# Editing a minibinder against an Asticcacaulis nucleotidyltransferase family protein

The target is a nucleotidyltransferase family protein from Asticcacaulis, or possibly one domain of it.

Target sequence: MTQALLRTFDFLSEVMPREPAWRVIGSAALWLSGVPVVPLPADVDVVAPFEVIEGVRKALQVSLPVASRPDERFRSHPFFQYKPDGGVVIDFMGDLEVFSGEWSCLHFESCVSIGEIFVPDLHEQVTIMRRFGRPKDLQRIETVQVFLSDSSFG

Starting minibinder: MRGKRALLEALRQLSTEEAIDFFRAYFALRFDNPRDDAERERLKREFDEVGRELLEDIRRRARQ

In silico complex, binder last:
Amino acid sequence: MTQALLRTFDFLSEVMPREPAWRVIGSAALWLSGVPVVPLPADVDVVAPFEVIEGVRKALQVSLPVASRPDERFRSHPFFQYKPDGGVVIDFMGDLEVFSGEWSCLHFESCVSIGEIFVPDLHEQVTIMRRFGRPKDLQRIETVQVFLSDSSFG
Amino acid sequence: MRGKRALLEALRQLSTEEAIDFFRAYFALRFDNPRDDAERERLKREFDEVGRELLEDIRRRARQ
């Protein structure tokens, strides 16, 4: 299971642009940032501009439209799922929008590299989770706050 | 190591097999991406420290 997650990050390193135009978000991004989330991420969420995600879709030869579940809070174009051999499912989300009274695009203010993977910094990840506002997002904020208060780590 | 208490608490919530897998992946990721040699050496010490505590916890579980 953890090997599947690591395999998935290796896959992303191979297929995604080297430029920091994309981010992993969600529980996988927390885990990459050193937060010991439990349970381990069962999927990896990737957000980028339309052009980046569409380019990856074509390179992976994923047909459009890929069946996706409607969500009242989130929409993206394109959206598709891909599971690399021995990995976990990746949600690829182009131009991700979040609903909070109105639809608005998710933009990133920060970029942290873990190897060849890009994530928002941990404070921005908390801001995103608050914006998403699902019960699981709010739970994850608490986990991050405990992690940040642990001064025994350097 | 950032969040040592949080990491140990997470490991205690997992089954023995899951905890071992989590521990290995958590540190493997960081060993592959150290910023410099000082960080690599710190990671070795932290790996050993957390690993000892995990091993002791596993032994404790086995006695129950």

All structures and binding outcomes here are computed predictions, and none has been measured.

## The binder's N-terminal end and second helix

Is the R2S mutant a poorer binder than the starting design?

Prediction: No, it binds about as well, and the starting design remains the current lead. Arg2, in the binder's opening loop, only grazes target Phe147 and Phe153. Serine makes similarly faint contacts, so the long, charged side chain seems to contribute little.

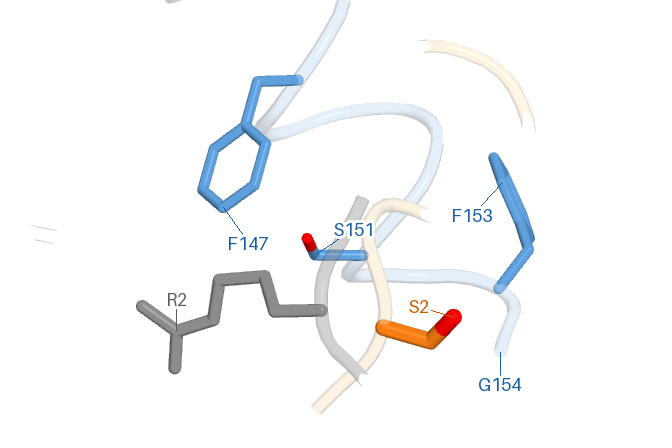
R2S near target Phe147, Ser151, Phe153 and Gly154, with the old side chain gray, the new one orange and target residues blue. Only one of the repeated predictions is pictured each time, with dashes for its possible hydrogen bonds; the text counts only contacts that most of the models share.

Does the Y26M mutant retain less affinity than the current lead?

Prediction: Yes, it retains less. Tyr26, on the binder's second helix, lies against target Gly34 and Pro36 and hydrogen bonds to the Gly34 backbone. The mutant cannot be placed reliably on the target. Methionine has neither a ring to stack on proline nor a hydroxyl, and either loss could matter.

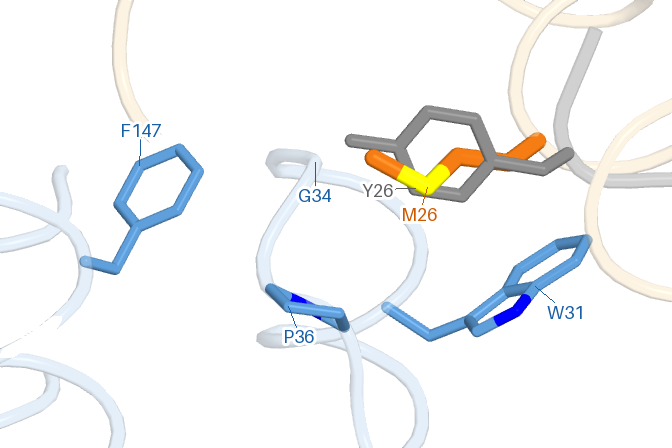
Y26M with target Trp31, Gly34, Pro36 and Phe147.

What does R2Q+A10V do to target engagement?

Prediction: Engagement is probably weaker, and no dependable bound structure emerges. Ala10, on the binder's first helix, rests against target Pro36, where a branched valine may not fit. Since binder position 2 tolerates serine, A10V is the likelier cause, though it is not tested alone.

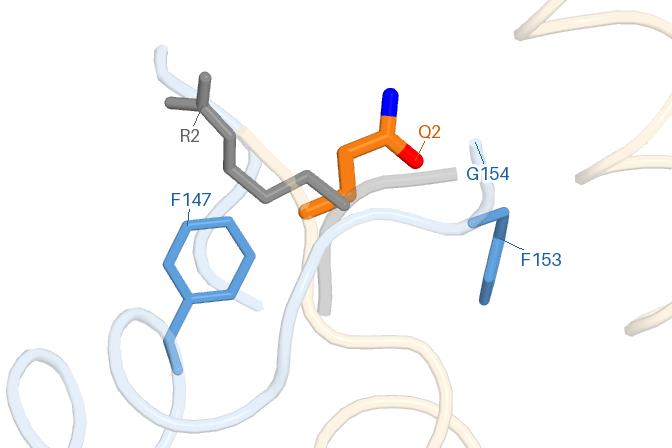
The R2Q edit near target Phe147, Phe153 and Gly154.

Is the L29Q mutant a poorer binder than the current lead?

Prediction: Yes, it is poorer. Leu29, on the binder's second helix, nestles among target Trp31, Leu32 and Ile114. The mutant's placement is uncertain, but burying a polar amide in this hydrophobic patch would plausibly cost hydrogen bonds to water without replacing them.

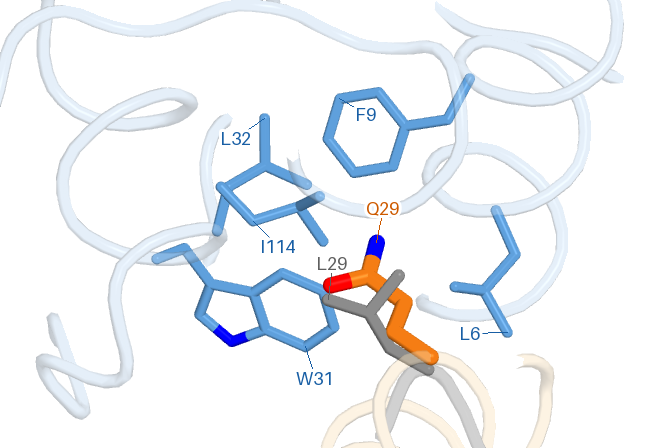
L29Q, laid onto the current lead's pose, with target Leu6, Phe9, Trp31, Leu32 and Ile114.

Does the M1W+F22D mutant retain less affinity than the current lead?

Prediction: Yes, it retains less, and its position on the target is unresolved. Binder Met1 touches target Phe153, while Phe22, on the binder's second helix, meets target Trp31, Pro36 and Leu40. A short, charged aspartate seems ill suited to that nonpolar surface, although the bulky tryptophan may also contribute.

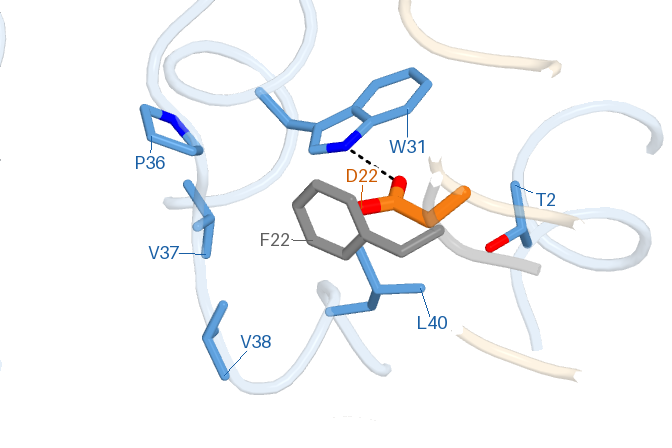
The F22D edit with target Trp31, Pro36, Val37 and Leu40.

How does M1D+A25K affect target engagement?

Prediction: It probably weakens engagement. Ala25, on the binder's second helix, fits against target Thr2, Leu6 and Trp31, leaving little apparent room for a long, charged lysine. M1D also replaces the side chain touching target Phe153. With no trustworthy complex to inspect, the two effects cannot be separated.

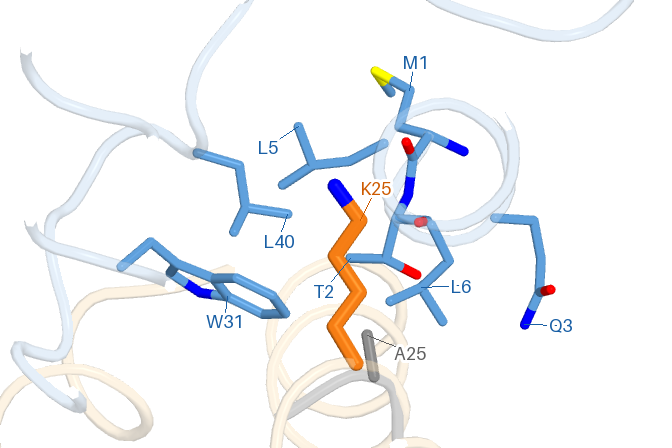
The A25K edit, laid onto the current lead's pose, with target Thr2, Leu6 and Trp31.

Is the M1N+A25G mutant a poorer binder than the current lead?

Prediction: No, it is a better binder and becomes the current lead. Binder Asn1 makes no lasting contact, and Gly25 only brushes target Thr2, Leu6 and Trp31. Nearby, binder Asp21 gains hydrogen bonds to the backbone and side chain of target Thr2, and binder Leu29 reaches target Leu6. Removing the methyl group may let the helix settle closer, but the gain belongs to the pair of edits.

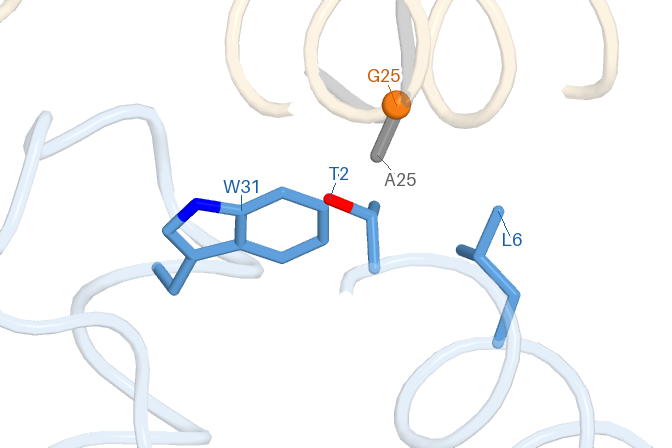
The A25G edit with target Thr2, Leu6 and Trp31.

Does the L29F mutant retain less affinity than the current lead?

Prediction: No, it holds more, and the edit is carried forward. Binder Phe29 meets the same target residues as the leucine it replaces: Leu6, Trp31, Leu32 and Ile114. The larger, flat ring probably fills this patch more completely. The gain comes even though binder Arg30 loses its hydrogen bond to the backbone of target Trp31.

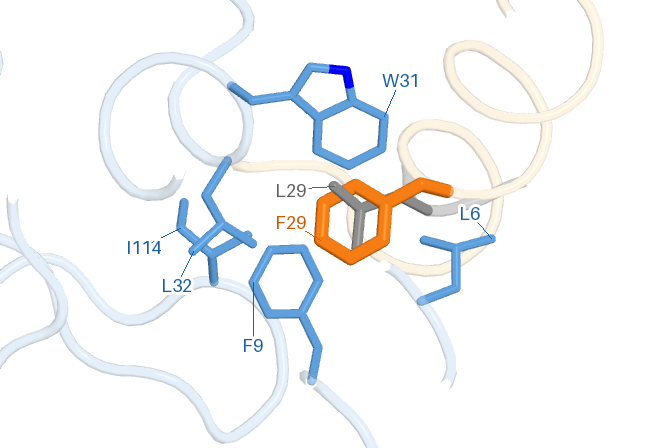
L29F with target Leu6, Phe9, Trp31, Leu32 and Ile114.

## The two ends of the target chain

What does R2I+D21L do to target engagement?

Prediction: Engagement is probably far weaker, with no reliable bound arrangement. Asp21, on the binder's second helix, touches target Met1 and hydrogen bonds to the backbone of target Thr2. Leucine's side chain cannot make that bond, a likely reason for the loss. Binder Arg2 has only glancing contacts, but an effect of isoleucine there cannot be excluded.

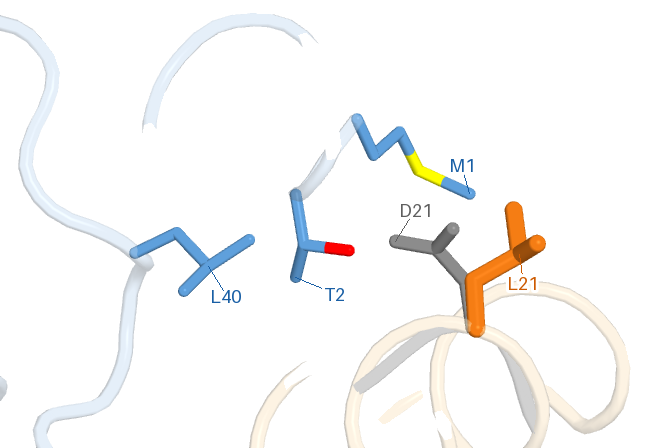
The D21L edit, laid onto the current lead's pose, with target Met1, Thr2 and Leu40.

Is the N1Q+D36S mutant a poorer binder than the current lead?

Prediction: No, it is better, and both edits are kept. In the current lead, binder Asn1 rests on target Gly154, whereas Gln1 just skims target Phe153. Binder position 36, in the loop after the second helix, has no persistent contact as either residue, though its neighbour Arg35 now touches target Gly34. These contacts do not clearly explain the gain or assign it to either edit.

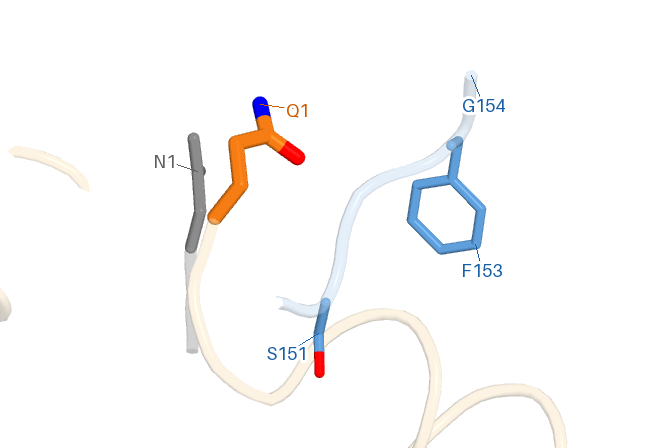
The N1Q edit near target Ser151, Phe153 and Gly154.

## The target loop around Pro36

Does the F22L mutant retain less affinity than the current lead?

Prediction: Yes, far less. In the current lead, binder Phe22 lies across target Pro36, Val37 and Leu40, and the mutant finds no convincing fit. Leucine is also hydrophobic, so this site appears to need the reach or flat face of a ring.

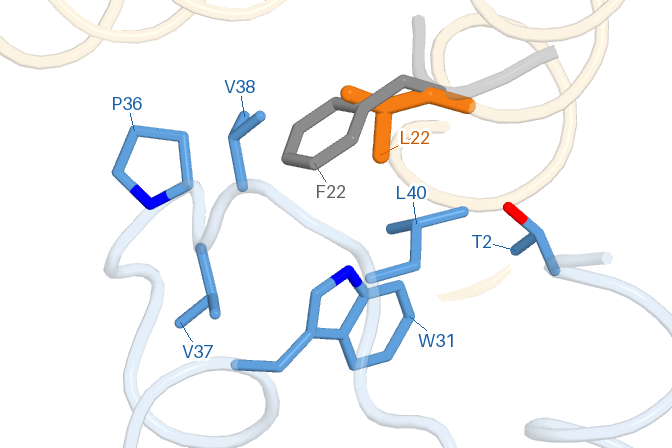
F22L with target Trp31, Pro36, Val37 and Leu40.

How does A6V+A10F affect target engagement?

Prediction: It probably weakens engagement greatly, leaving the binder's placement in doubt. Both alanines, on the binder's first helix, sit against target Pro36, and Ala6 also meets target Phe147. Larger side chains may push the helix away. That would fit the earlier mutant containing A10V, although neither position is ever edited alone.

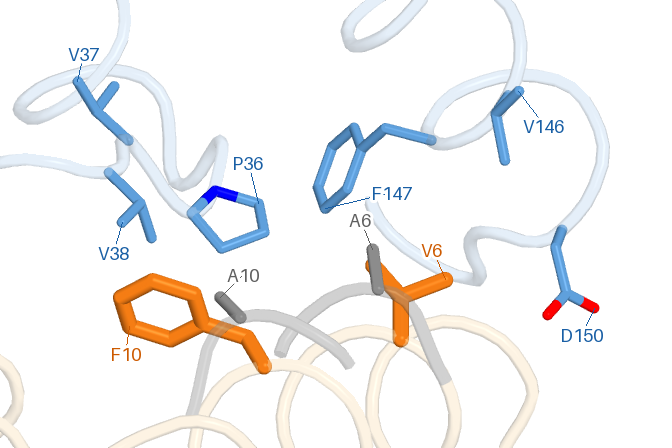
A6V+A10F with target Pro36, Val38, Phe147 and Asp150.

Is the F22G+N33L mutant a poorer binder than the current lead?

Prediction: Yes, much poorer, and no credible complex emerges. Glycine removes the ring that covers target Pro36, Val37 and Leu40. Leucine cannot replace the hydrogen bond from Asn33, just past the binder's second helix, to the backbone of target Gly115. The F22L result suggests that losing the ring could be enough, so the cost of N33L is unknown.

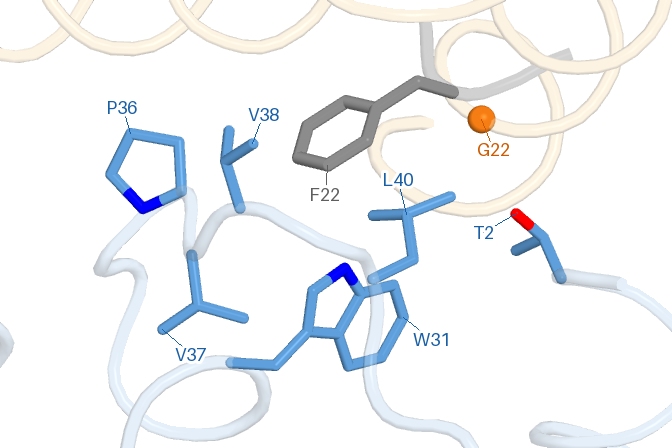
The F22G edit with target Trp31, Pro36, Val37 and Leu40.

Does the F22Y mutant retain less affinity than the current lead?

Prediction: No, it holds more and becomes the current lead. Binder Tyr22 keeps a ring against target Pro36 and Leu40 and adds a hydrogen bond to the backbone of target Val37. Loops often leave backbone groups free for a hydroxyl to pair with, which probably explains the gain.

Other contacts shift too. Binder Arg30 moves its hydrogen bond from the backbone of target Leu32 to that of Trp31. Binder Asn33 trades its bond to target Gly115 for simple contact, and binder Leu14 loses touch with target Val38.

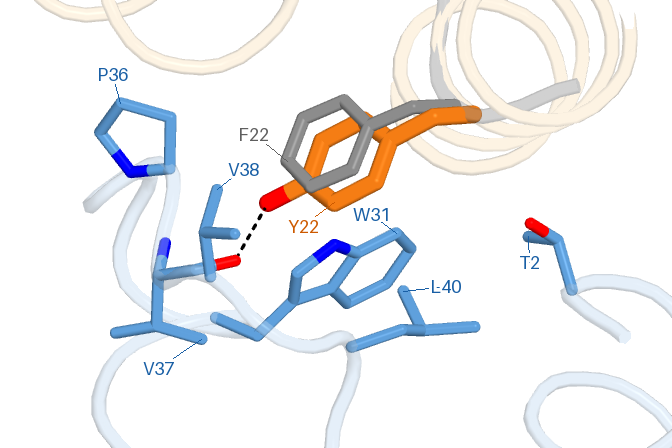
F22Y with target Pro36, Val37, Val38 and Leu40.

## Across the binder, from outer surface to central face

What does R63A do to target engagement?

Prediction: Engagement is probably unchanged, and the edit is not kept. Position 63, on the binder's third helix, makes no sustained target contact as arginine or alanine. A new hydrogen bond from the backbone of binder Arg5 to target Asp150 brings no evident benefit.

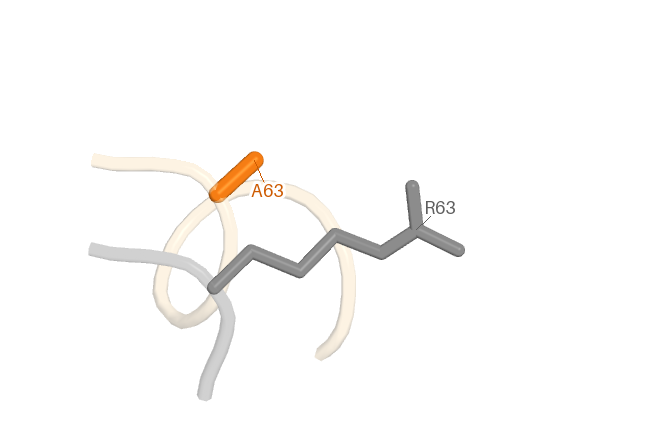
R63A, with no target residue close enough to be drawn.

Is the R5A+N33S mutant a poorer binder than the current lead?

Prediction: Yes, it is poorer. Arg5, on the binder's first helix, forms a salt bridge with target Asp150, which uncharged alanine scarcely reaches. The shorter serine at binder position 33 loses contact with target Gly115, and binder Gln13 parts from target Val38. Any of these losses could contribute.

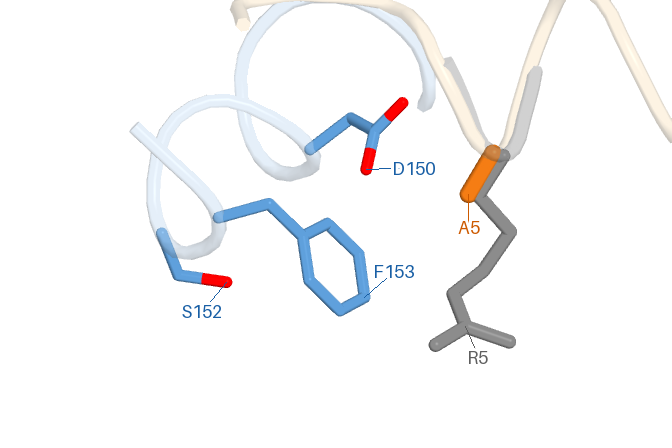
The R5A edit with target Asp150, Ser152 and Phe153.

Does the F29I mutant retain less affinity than the current lead?

Prediction: Yes, it retains less. Binder Ile29 still meets target Leu6, Trp31 and Leu32 and picks up Phe9, but loses Ile114. New contacts from binder Arg2, Asp21 and Arg30 do not make up the difference. As with L29F, a broad ring seems to fit this patch better than a branched aliphatic chain.

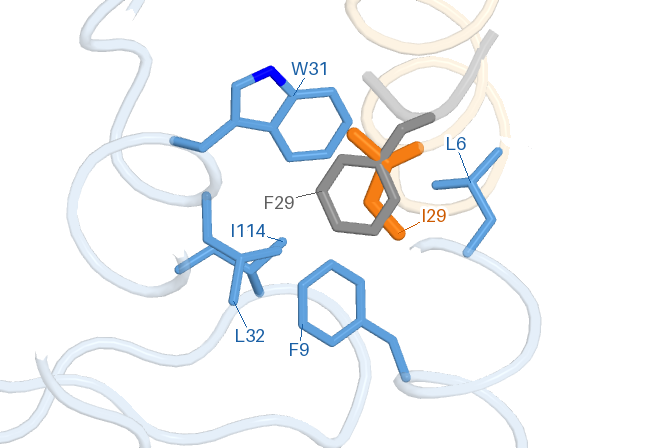
F29I with target Leu6, Phe9, Trp31, Leu32 and Ile114.

How does Y22R affect target engagement?

Prediction: Engagement is probably far weaker, and the mutant cannot be positioned with confidence. Binder Tyr22 both covers target Pro36 and Leu40 and bonds to the Val37 backbone. Arginine can donate hydrogen bonds, but its flexible, charged side chain is likely a poor substitute for the ring.

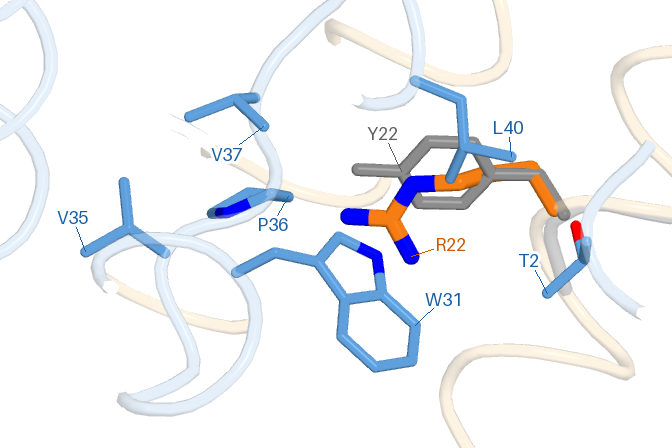
Y22R, laid onto the current lead's pose, with target Trp31, Pro36, Val37 and Leu40.

## The whole interface

The best design overall is the lead reached with F22Y, which differs from the start by M1Q+F22Y+A25G+L29F+D36S. It is predicted to bind far better than the starting design, and its interface is modelled with confidence.

Final sequence: QRGKRALLEALRQLSTEEAIDYFRGYFAFRFDNPRSDAERERLKREFDEVGRELLEDIRRRARQ

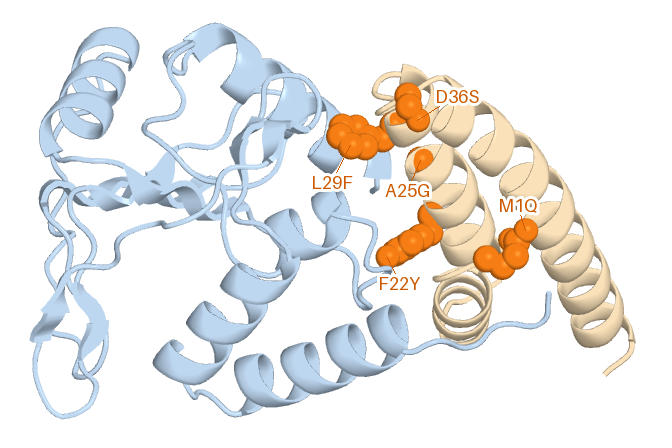
The final complex, with the target pale blue, the binder pale orange and the side chains that differ from the start as orange spheres.

The predictions favor three aromatic side chains on the binder's second helix. Position 22 does best with tyrosine, which covers target Pro36 and Leu40 and bonds to the Val37 backbone. Binder Tyr26 likewise combines ring packing with a bond to the backbone of target Gly34. Binder position 29 prefers phenylalanine to leucine or isoleucine in the patch formed by target Leu6, Trp31, Leu32 and Ile114.

Evidence for the surrounding positions comes from paired edits and is less certain. It favors small binder residues where the chains come close: glycine at 25, and alanine at 6 and 10. It also supports keeping binder Asp21 for its hydrogen bonds to target Thr2, Arg5 for its salt bridge with target Asp150, and Asn33 beside target Gly115. Single edits at binder positions 2 and 63 make little difference.

The predictions argue against removing the ring at binder position 22, 26 or 29, placing a polar side chain in the hydrophobic patch, or adding bulk where the binder's helices lie closest to the target.